Tuning an antibody against bacterial initiation factor IF-1

On one side of translation initiation factor IF-1, a small protein that helps bacteria begin protein synthesis, a short helix and its flanking loops sit beside several beta strands. This patch, a mixture of charged, polar and hydrophobic side chains, is the surface our antibody Fv comes to cover.

The target sequence is: MANNPLTEANGVVTEALPNTQFRVKLEDGREILAHLGGKMRLYHIKVMPGDNVRLQLSPYDDKGRITFRLK

The starting antibody is: VH: QVQLVQSGAEVKKPGASVKVSCKASGYTFTGYPMEWVRQAPRQGLEWMGEIKPEDGTARLNQKFKDRVTMTRDTSTSTVYMELSSLRSEDTAVYYCARADFLYGMDYWGQGTLVTVSS VL: DIVMTQTPLSLSVTPGQPASISCRSSQSLVDEYGEIGLYWYLHKPGQPPQLLIYEASNRASGVPDRFSGSGSGTDFTLKISRVEAEDVGVYYCMQAFELPLTFGGGTKVEIK

Folding the sequences together gives this model.
């Protein structure tokens, strides 16, 4: 299973934290810790509390990577 | 379905300019940067630069900075790349590609052949 | 700028045999979160390039499992376990760790 896609989810950013980390409330009610994906940082995409975001969720812990800023 | 449709082939003389269009559909146009990549005959792929459709800002490969302009029209979901002061070595196929922040350049236009000859 | 060096420049492969392509970067492509800014593309004649592998080892949607990517740091490999006729084209690695985005020189794969 060398290419099993990670779970994608949507959520709302609830808090901005140091080092480009964020708390995100998912549609299923969970609140997770997330960071900006490397390409989003490369492009200087700013994410703020209240933004809707798409994330790639880790299958092994309650963390995620923000991969898109929705409007 | 995500689709990028580019303008047709062009034949130009040295010193002229060319403006290639890339019309996007099937996704939120302003949410993804658009990349421009070219390939000259018998050469590899070369990144020219990118534009953020949300605000129109562009980041250009320094090699082309003085000759390339990238613009967009959000009302038509179209990006443009204009290359000026054309030389014979600018003969290439020019591609637009959507940049997904996770997947990279995941959808590409069909390519636009620009031929520069005297 | 990050220099991407691919080897070999070309491969001539009997159908059904494996192929392996190396890509080396002039600096690490791994960020502080362990994410790897390394991508593989296939450019078939008459078609635009297509994404094969993102972040060094993940297959893009629709890419057969005979393709696998590996590596970290500065040393990366694309493997095709059994080459098929449809795999013919030029393979490129690309880094998206920093601008300008840079490609390797390409590896032409053809059937002999």
């Amino acid at each position: 299973m060398a290419n099993n896609p990670l779970t994608e989810a949507n959520g709302v950013v609830t808090e901005a934290l140091p080092n480009t980390q964020f708390r995100v409330k998912l549609e299923d009610g969970r609140e997770i810790l997330a960071h900006l994906g490397g390409k989003m940082r490369l492009y200087h995409i700013k994410v703020m509390p209240g933004d809707n975001v798409r994330l790639q969720l880790s299958p092994y812990d309650d963390k995620g990577r923000i991969t898109f800023r929705l409007k | 379905q995500v689709q990028l449709v580019q303008s047709g082939a062009e034949v130009k003389k040295p010193g002229a300019s060319v403006k290639v269009s890339c019309k996007a559909s099937g996704y939120t146009f302003t949410g993804y940067p658009m990349e421009w990549v070219r390939q000259a005959p018998r050469q590899g792929l070369e990144w020219m630069g990118e534009i953020k459709p949300e605000d129109g800002t562009a980041r250009l490969n320094q090699k082309f900075k003085d000759r390339v302009t990238m613009t967009r029209d959000t009302s038509t979901s179209t990006v443009y790349m204009e290359l000026s002061s054309l030389r014979s070595e600018d003969t290439a196929v020019y591609y637009c590609a959507r940049a997904d922040f996770l997947y990279g350049m995941d959808y590409w236009g069909q390519g636009t052949l620009v031929t520069v000859s005297s | 700028d990050i220099v991407m060096t691919q080897t070999p420049l070309s491969l001539s492969v009997t159908p059904g045999q494996p192929a392996s392509i190396s890509c080396r970067s002039s600096q690490s492509l791994v960020d502080e979160y362990g994410e790897i800014g390394l991508y593989w593309y296939l450019h078939k004649p008459g078609q635009p390039p297509q994404l094969l592998i993102y972040e060094a080892s993940n297959r893009a949607s629709g890419v057969p499992d005979r393709f696998s990517g590996s590596g970290s740091g500065t040393d990366f490999t694309l493997k095709i376990s059994r080459v098929e006729a449809e795999d013919v084209g030029v393979y490129y690695c690309m880094q998206a760790f920093e601008l300008p985005l840079t490609f390797g020189g390409g590896t032409k794969v053809e059937i002999k």

All structures and binding changes described here are computational predictions, not experimental observations. Antibody residues are marked VH or VL and numbered sequentially along each chain. Each mutant is compared with the working design, the best one so far. The starting antibody has no reliably predicted position on IF-1.

What does VH L102N do in CDR-H3? It is predicted to destabilize the complex. A polar amide replaces a hydrophobic side chain of similar size, but neither version can be placed on the target with confidence, so no contacts explain the result.

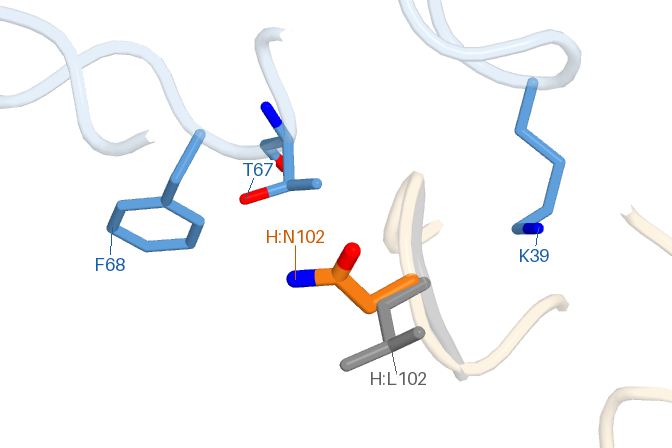
VH L102N, with the old binder laid onto the new pose, shows the old side chain in gray, the new one in orange, and target K39, T67 and F68 in blue. The close-ups each come from a single predicted structure, whose polar contacts are dashed; the text goes by what most predictions agree on, which may be fewer bonds.

How does VL L99W fare in CDR-L3? The substitution is predicted to be damaging. Tryptophan offers more surface than leucine and needs more room, but the pose remains uncertain and the cause is unclear.

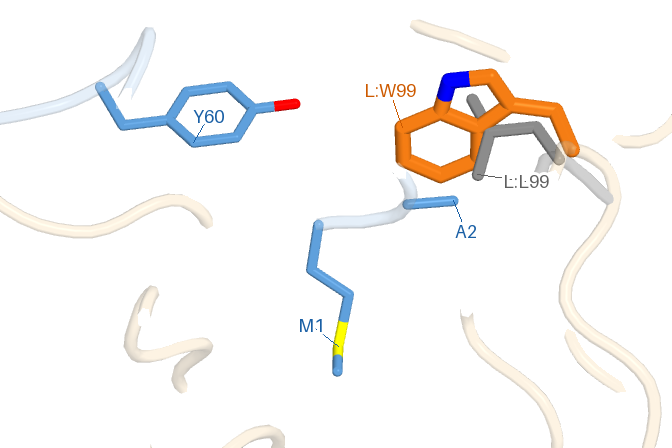
VL L99W is shown with target M1, A2 and Y60, the old binder laid onto the new pose.

What about VH E35Y in CDR-H1? This is also predicted to be damaging. It exchanges a negative charge for an aromatic ring, with no dependable interface on which to judge either.

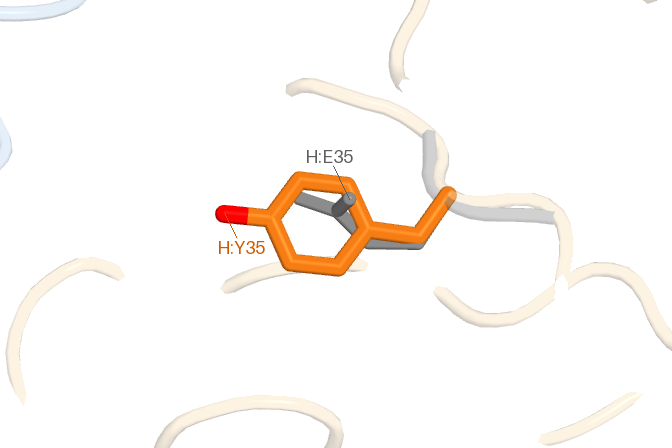
VH E35Y is shown with the old binder laid onto the new pose.

How does the same exchange work in CDR-L1, as VL E32Y? It is predicted to destabilize the complex. Without a settled pose, this mutant alone cannot separate the loss of charge from the gain in bulk.

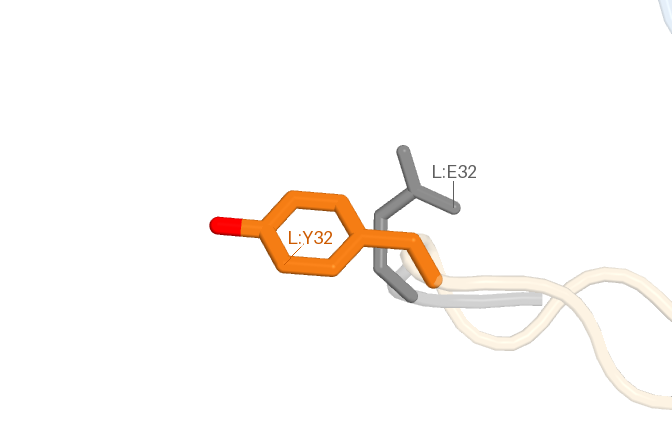
VL E32Y is shown with the old binder superimposed on the new pose.

And a small side chain there, VL E32A? Alanine is predicted to be damaging too, and the pose stays unresolved. Since large and small replacements both do worse, the glutamate's charge may be useful against a target rich in lysine and arginine.

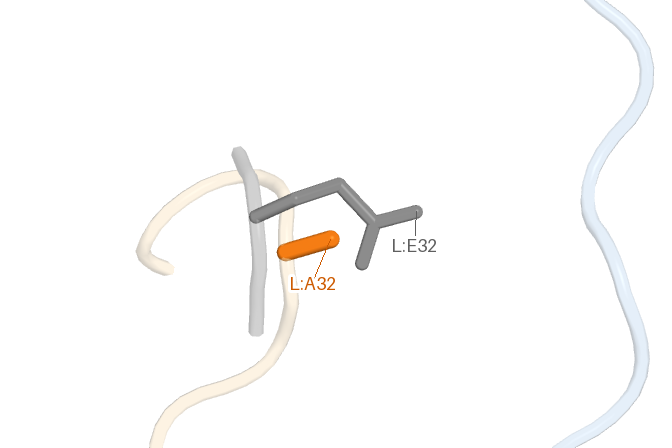
VL E32A is shown with the old binder overlaid on the new pose.

What follows from VL A60F in CDR-L2? The added ring is predicted to destabilize the complex. Again there are no trustworthy contacts to say why, and the starting antibody remains the working design.

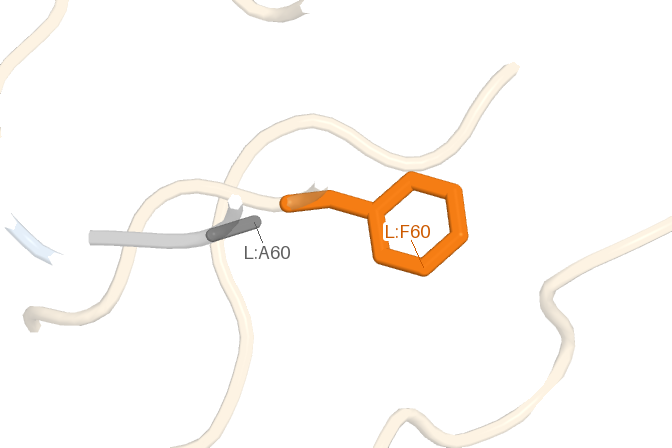
VL A60F is shown in close-up.

What happens with VH A99D in CDR-H3? It is predicted to stabilize the complex greatly. The antibody now takes a defined pose, in which the aspartate forms a salt bridge with target K39 and a hydrogen bond to target Y43. These residues lie about one turn apart on the helix, so a single carboxylate can reach both, which alanine's methyl group cannot usefully do. That pairing probably anchors the loop. VH A99D enters the working design.

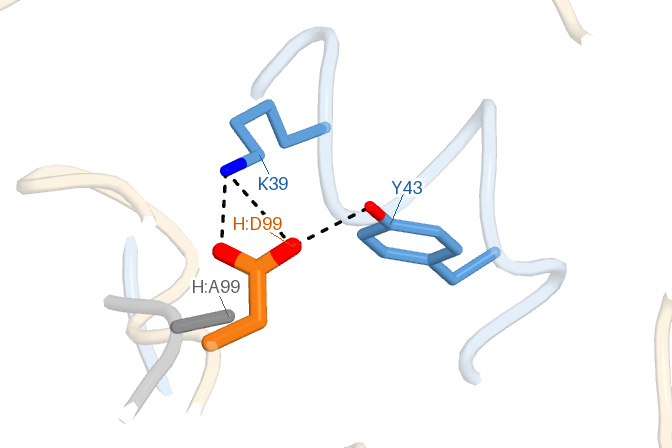
VH A99D is shown with target K39 and Y43.

What is the effect of VL F97N in CDR-L3? It is predicted to be tolerated, with no real change. Phenylalanine only grazes target L42, as does asparagine, so the ring seems to contribute little to the interface. The working design keeps phenylalanine.

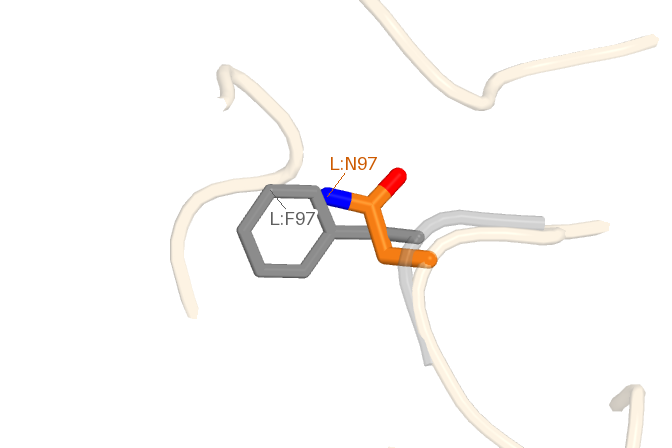
VL F97N is shown in close-up.

And next door, VL E98Y? This one is predicted to be severely damaging. The glutamate makes only a glancing contact with target L42, yet with tyrosine the antibody loses its reliable pose. So slight a contact does not explain the loss, a reminder that residues at the rim are not always free to change.

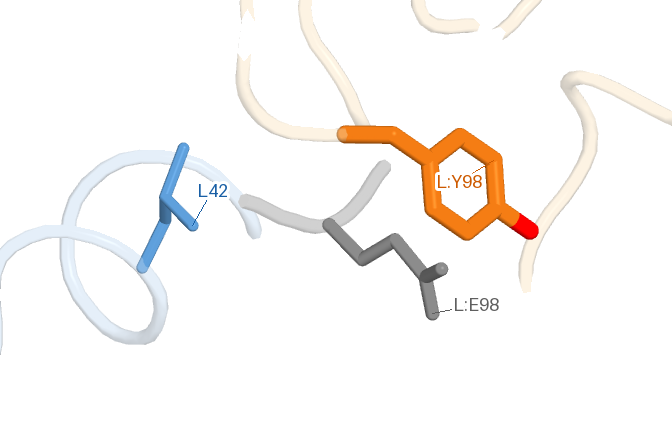
VL E98Y is shown with target L42.

How does CDR-H3 respond to VH D99W? The mutant is predicted to destabilize the complex sharply. The aspartate's bonds to target K39 and Y43 go, and the pose becomes uncertain again. A bulky, uncharged indole presumably cannot stand in for a compact acid beside the lysine.

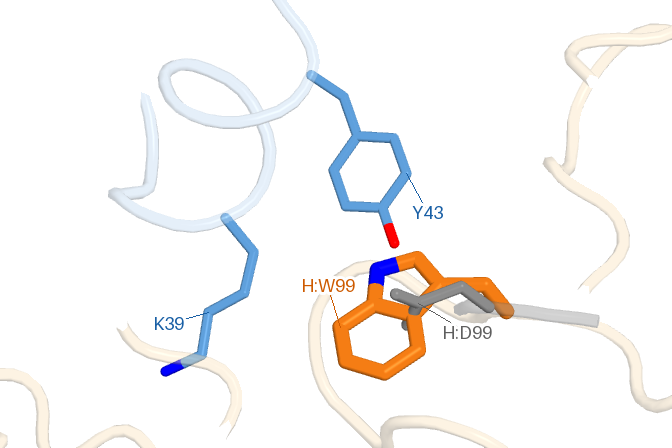
VH D99W is shown with target K39 and Y43.

What does VH L102N do in the current background? This time it is predicted to be advantageous. Leucine rests against target Q56 and T67, whereas asparagine lies against target R65. Neighboring VH Y103 gains a hydrogen bond to target Q56 and contact with target R54, while VH E35 now packs against target Y43.

A polar side chain may suit these polar strands, and may leave room for the adjacent tyrosine to engage them. The same substitution was predicted to be damaging before VH A99D, so its value appears to depend on the loop being anchored first. VH L102N joins the working design.

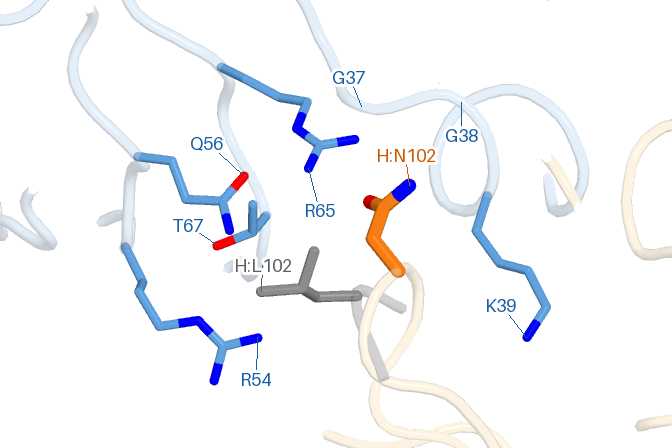
VH L102N is shown with target residues including R54, Q56, R65 and T67.

What about the next CDR-H3 position, with VH Y103R? It is predicted to be neutral. Tyrosine hydrogen-bonds to target E8 and Q56 and leans on target R54, and arginine replaces all this with a salt bridge to target E8. VH E35 and VL L99 also lose their packing against target Y43. The new charge pair may roughly repay the losses, and tyrosine stays.

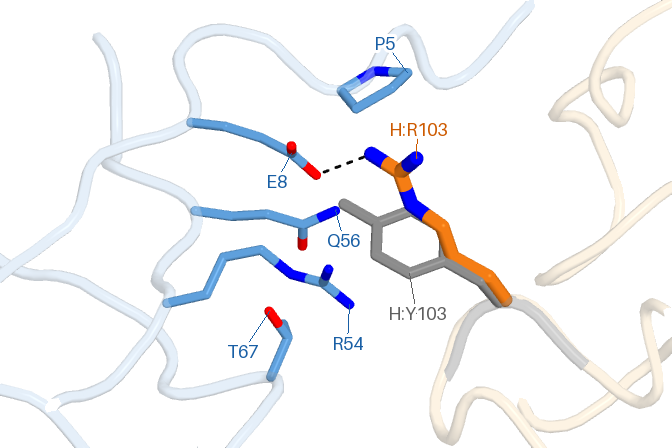
VH Y103R is shown with target P5, E8, R54, Q56 and T67.

How does VH D99F compare with the working design? It is predicted to be highly damaging. Phenylalanine still touches target K39 and Y43, but without the salt bridge or hydrogen bond. The surroundings shift as well: VH F101 leaves target F68, and VH N102 trades target R65 for a hydrogen bond to target Q56. New packing, by VH R59 on target Y43 and VL Y39 on target K39, does not compensate. With alanine, tryptophan and phenylalanine all far behind aspartate, this site seems to need polar pairing more than filling.

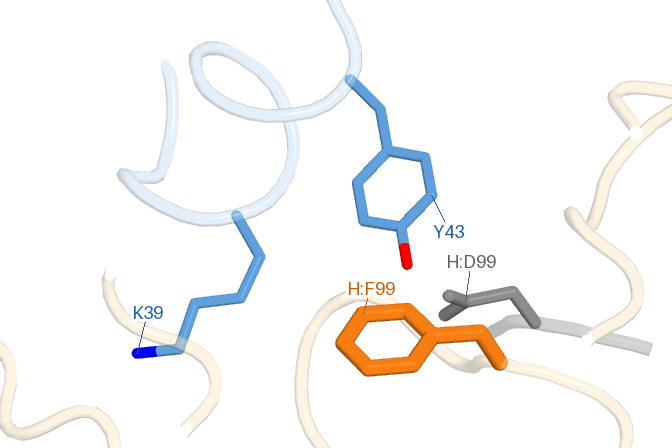
VH D99F is shown with target K39 and Y43.

What comes of VL Y33W in CDR-L1? It is predicted to be tolerated, without a gain. Tyrosine lies against target H35 and R41, while tryptophan keeps only the histidine, and VH E35 loses its packing on target Y43. Either aromatic appears adequate here, so the working design is unchanged.

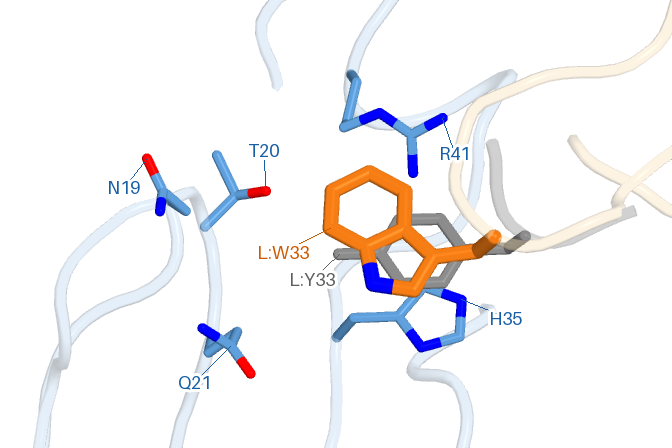
VL Y33W is shown with target N19, T20, Q21, H35 and R41.

What does an added hydroxyl do in CDR-H3, as VH F101Y? It is predicted to destabilize the complex. Phenylalanine nestles among target K39, M40, Y43, I45 and F68, with a backbone hydrogen bond to that lysine. Tyrosine keeps the same neighbors but loses the bond. VH P33 and VH E35 also stop packing against target Y43, although VH R59 gains contact with target H44. Fitting a hydroxyl into this largely hydrophobic pocket probably nudges the loop out of place.

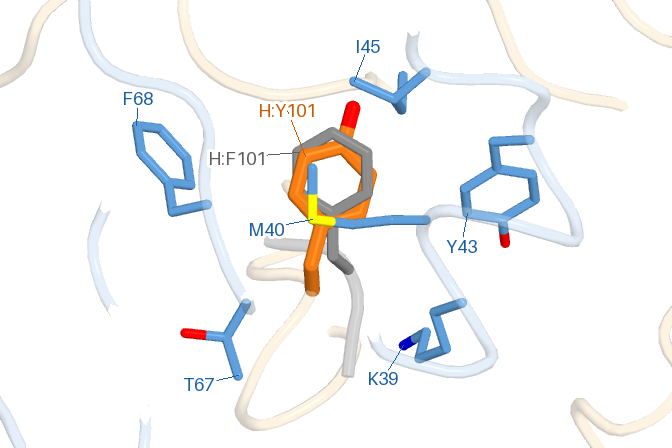
VH F101Y is shown with target K39, M40, Y43, I45, T67 and F68.

How does VH K52L fare in CDR-H2? It is predicted to stabilize the complex. Lysine donates a hydrogen bond to the backbone of target Y43, and leucine instead packs against target I45. VH R59 gives up a hydrogen bond to the backbone of target L42 and settles against target Y43 and H44. That tyrosine also gains packing from VH D99, while losing it from VH E35 and VL L99.

Leucine is a natural partner for isoleucine, and removing a positive charge near a basic surface may help too. VH K52L is carried forward.

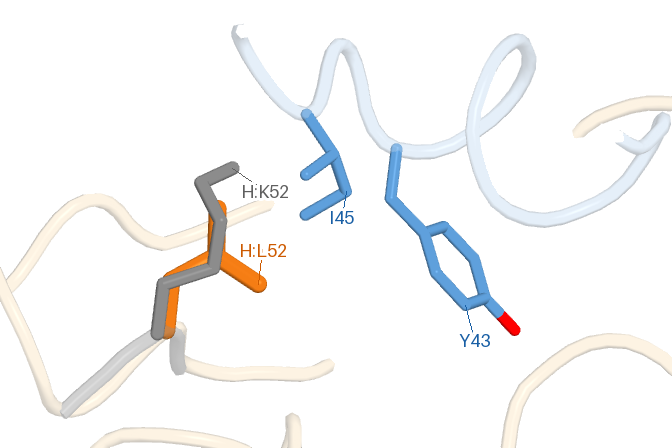
VH K52L is shown with target Y43 and I45.

What happens with VH F101Q in CDR-H3? The substitution is predicted to destabilize the complex badly. Glutamine still reaches target I45 and F68, but loses the packing against target K39, M40 and Y43, along with the backbone hydrogen bond. VH N102 picks up target T67, but VH L52 leaves target I45, VH R59 stops packing on target Y43, and the salt bridge between VH D100 and target R54 breaks. Taken with the tyrosine mutant, this suggests that the pocket prefers a wholly nonpolar ring.

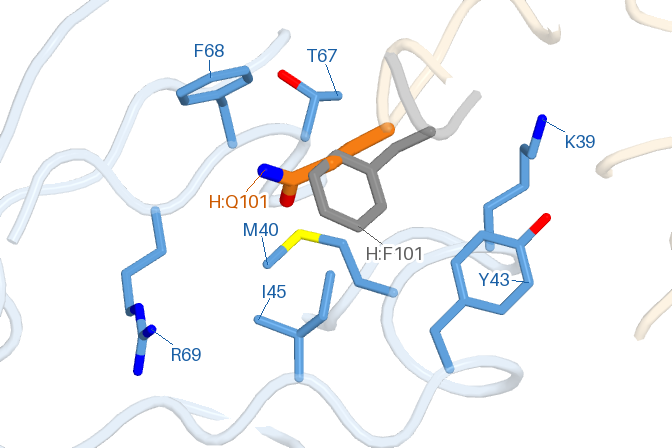
VH F101Q is shown with target residues including K39, M40, Y43, I45 and F68.

What does VL Y39W change in CDR-L1? It is predicted to leave the complex about as stable as before. Tyrosine just brushes target K39, whereas tryptophan packs against it, and VH N102 gains contact with target T67. The extra contact brings no clear advantage, so tyrosine is retained.

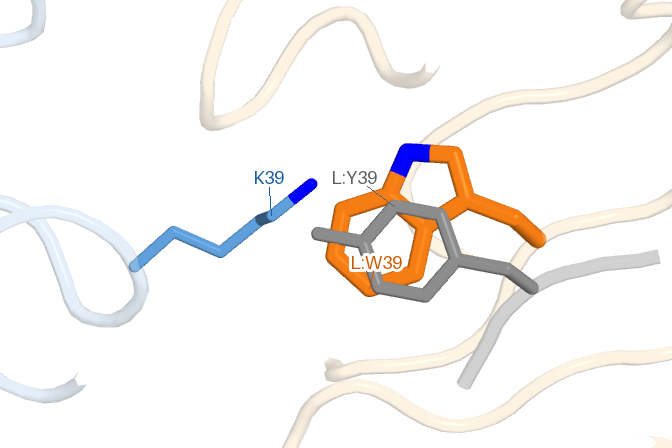
VL Y39W is shown with target K39.

The best design overall is VH K52L + VH A99D + VH L102N, with VL unchanged. It is predicted to form a far more stable complex than the starting antibody, though confidence in its modelled interface is only moderate.

Its sequence is: VH: QVQLVQSGAEVKKPGASVKVSCKASGYTFTGYPMEWVRQAPRQGLEWMGEILPEDGTARLNQKFKDRVTMTRDTSTSTVYMELSSLRSEDTAVYYCARDDFNYGMDYWGQGTLVTVSS VL: DIVMTQTPLSLSVTPGQPASISCRSSQSLVDEYGEIGLYWYLHKPGQPPQLLIYEASNRASGVPDRFSGSGSGTDFTLKISRVEAEDVGVYYCMQAFELPLTFGGGTKVEIK

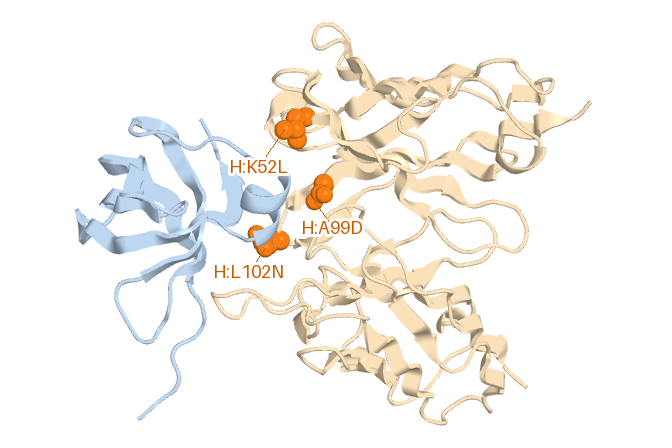
The whole final complex is shown with IF-1 in pale blue, the antibody in pale orange, and the side chains that differ from the start as orange spheres.

For this face of IF-1, the predictions favor a binder whose CDR-H3 grips the target helix with both charge and shape. They call for aspartate at VH 99, paired with target K39 and Y43, and phenylalanine at VH 101, in the pocket those residues form with target M40, I45 and F68. With that core in place, they favor a small polar asparagine at VH 102 beside target R65, and a hydrophobic leucine at VH 52 against target I45.

Around the core, acidic side chains meet the target's arginines in the modelled complex: VH E54 pairs with target R69, VH D100 with target R54, VL D31 with target R41, and VL E35 and VL E55 with target R65. None of these was varied, so their individual importance is unknown. There is some latitude at VH 103, VL 33, VL 39 and VL 97.

The predictions argue against alanine or a bulky aromatic at VH 99, added polarity at VH 101, and tyrosine in place of VL E98. No newly introduced aromatic ring is predicted to be advantageous, and the favored substitutions are modest in size and matched to the chemistry beside them.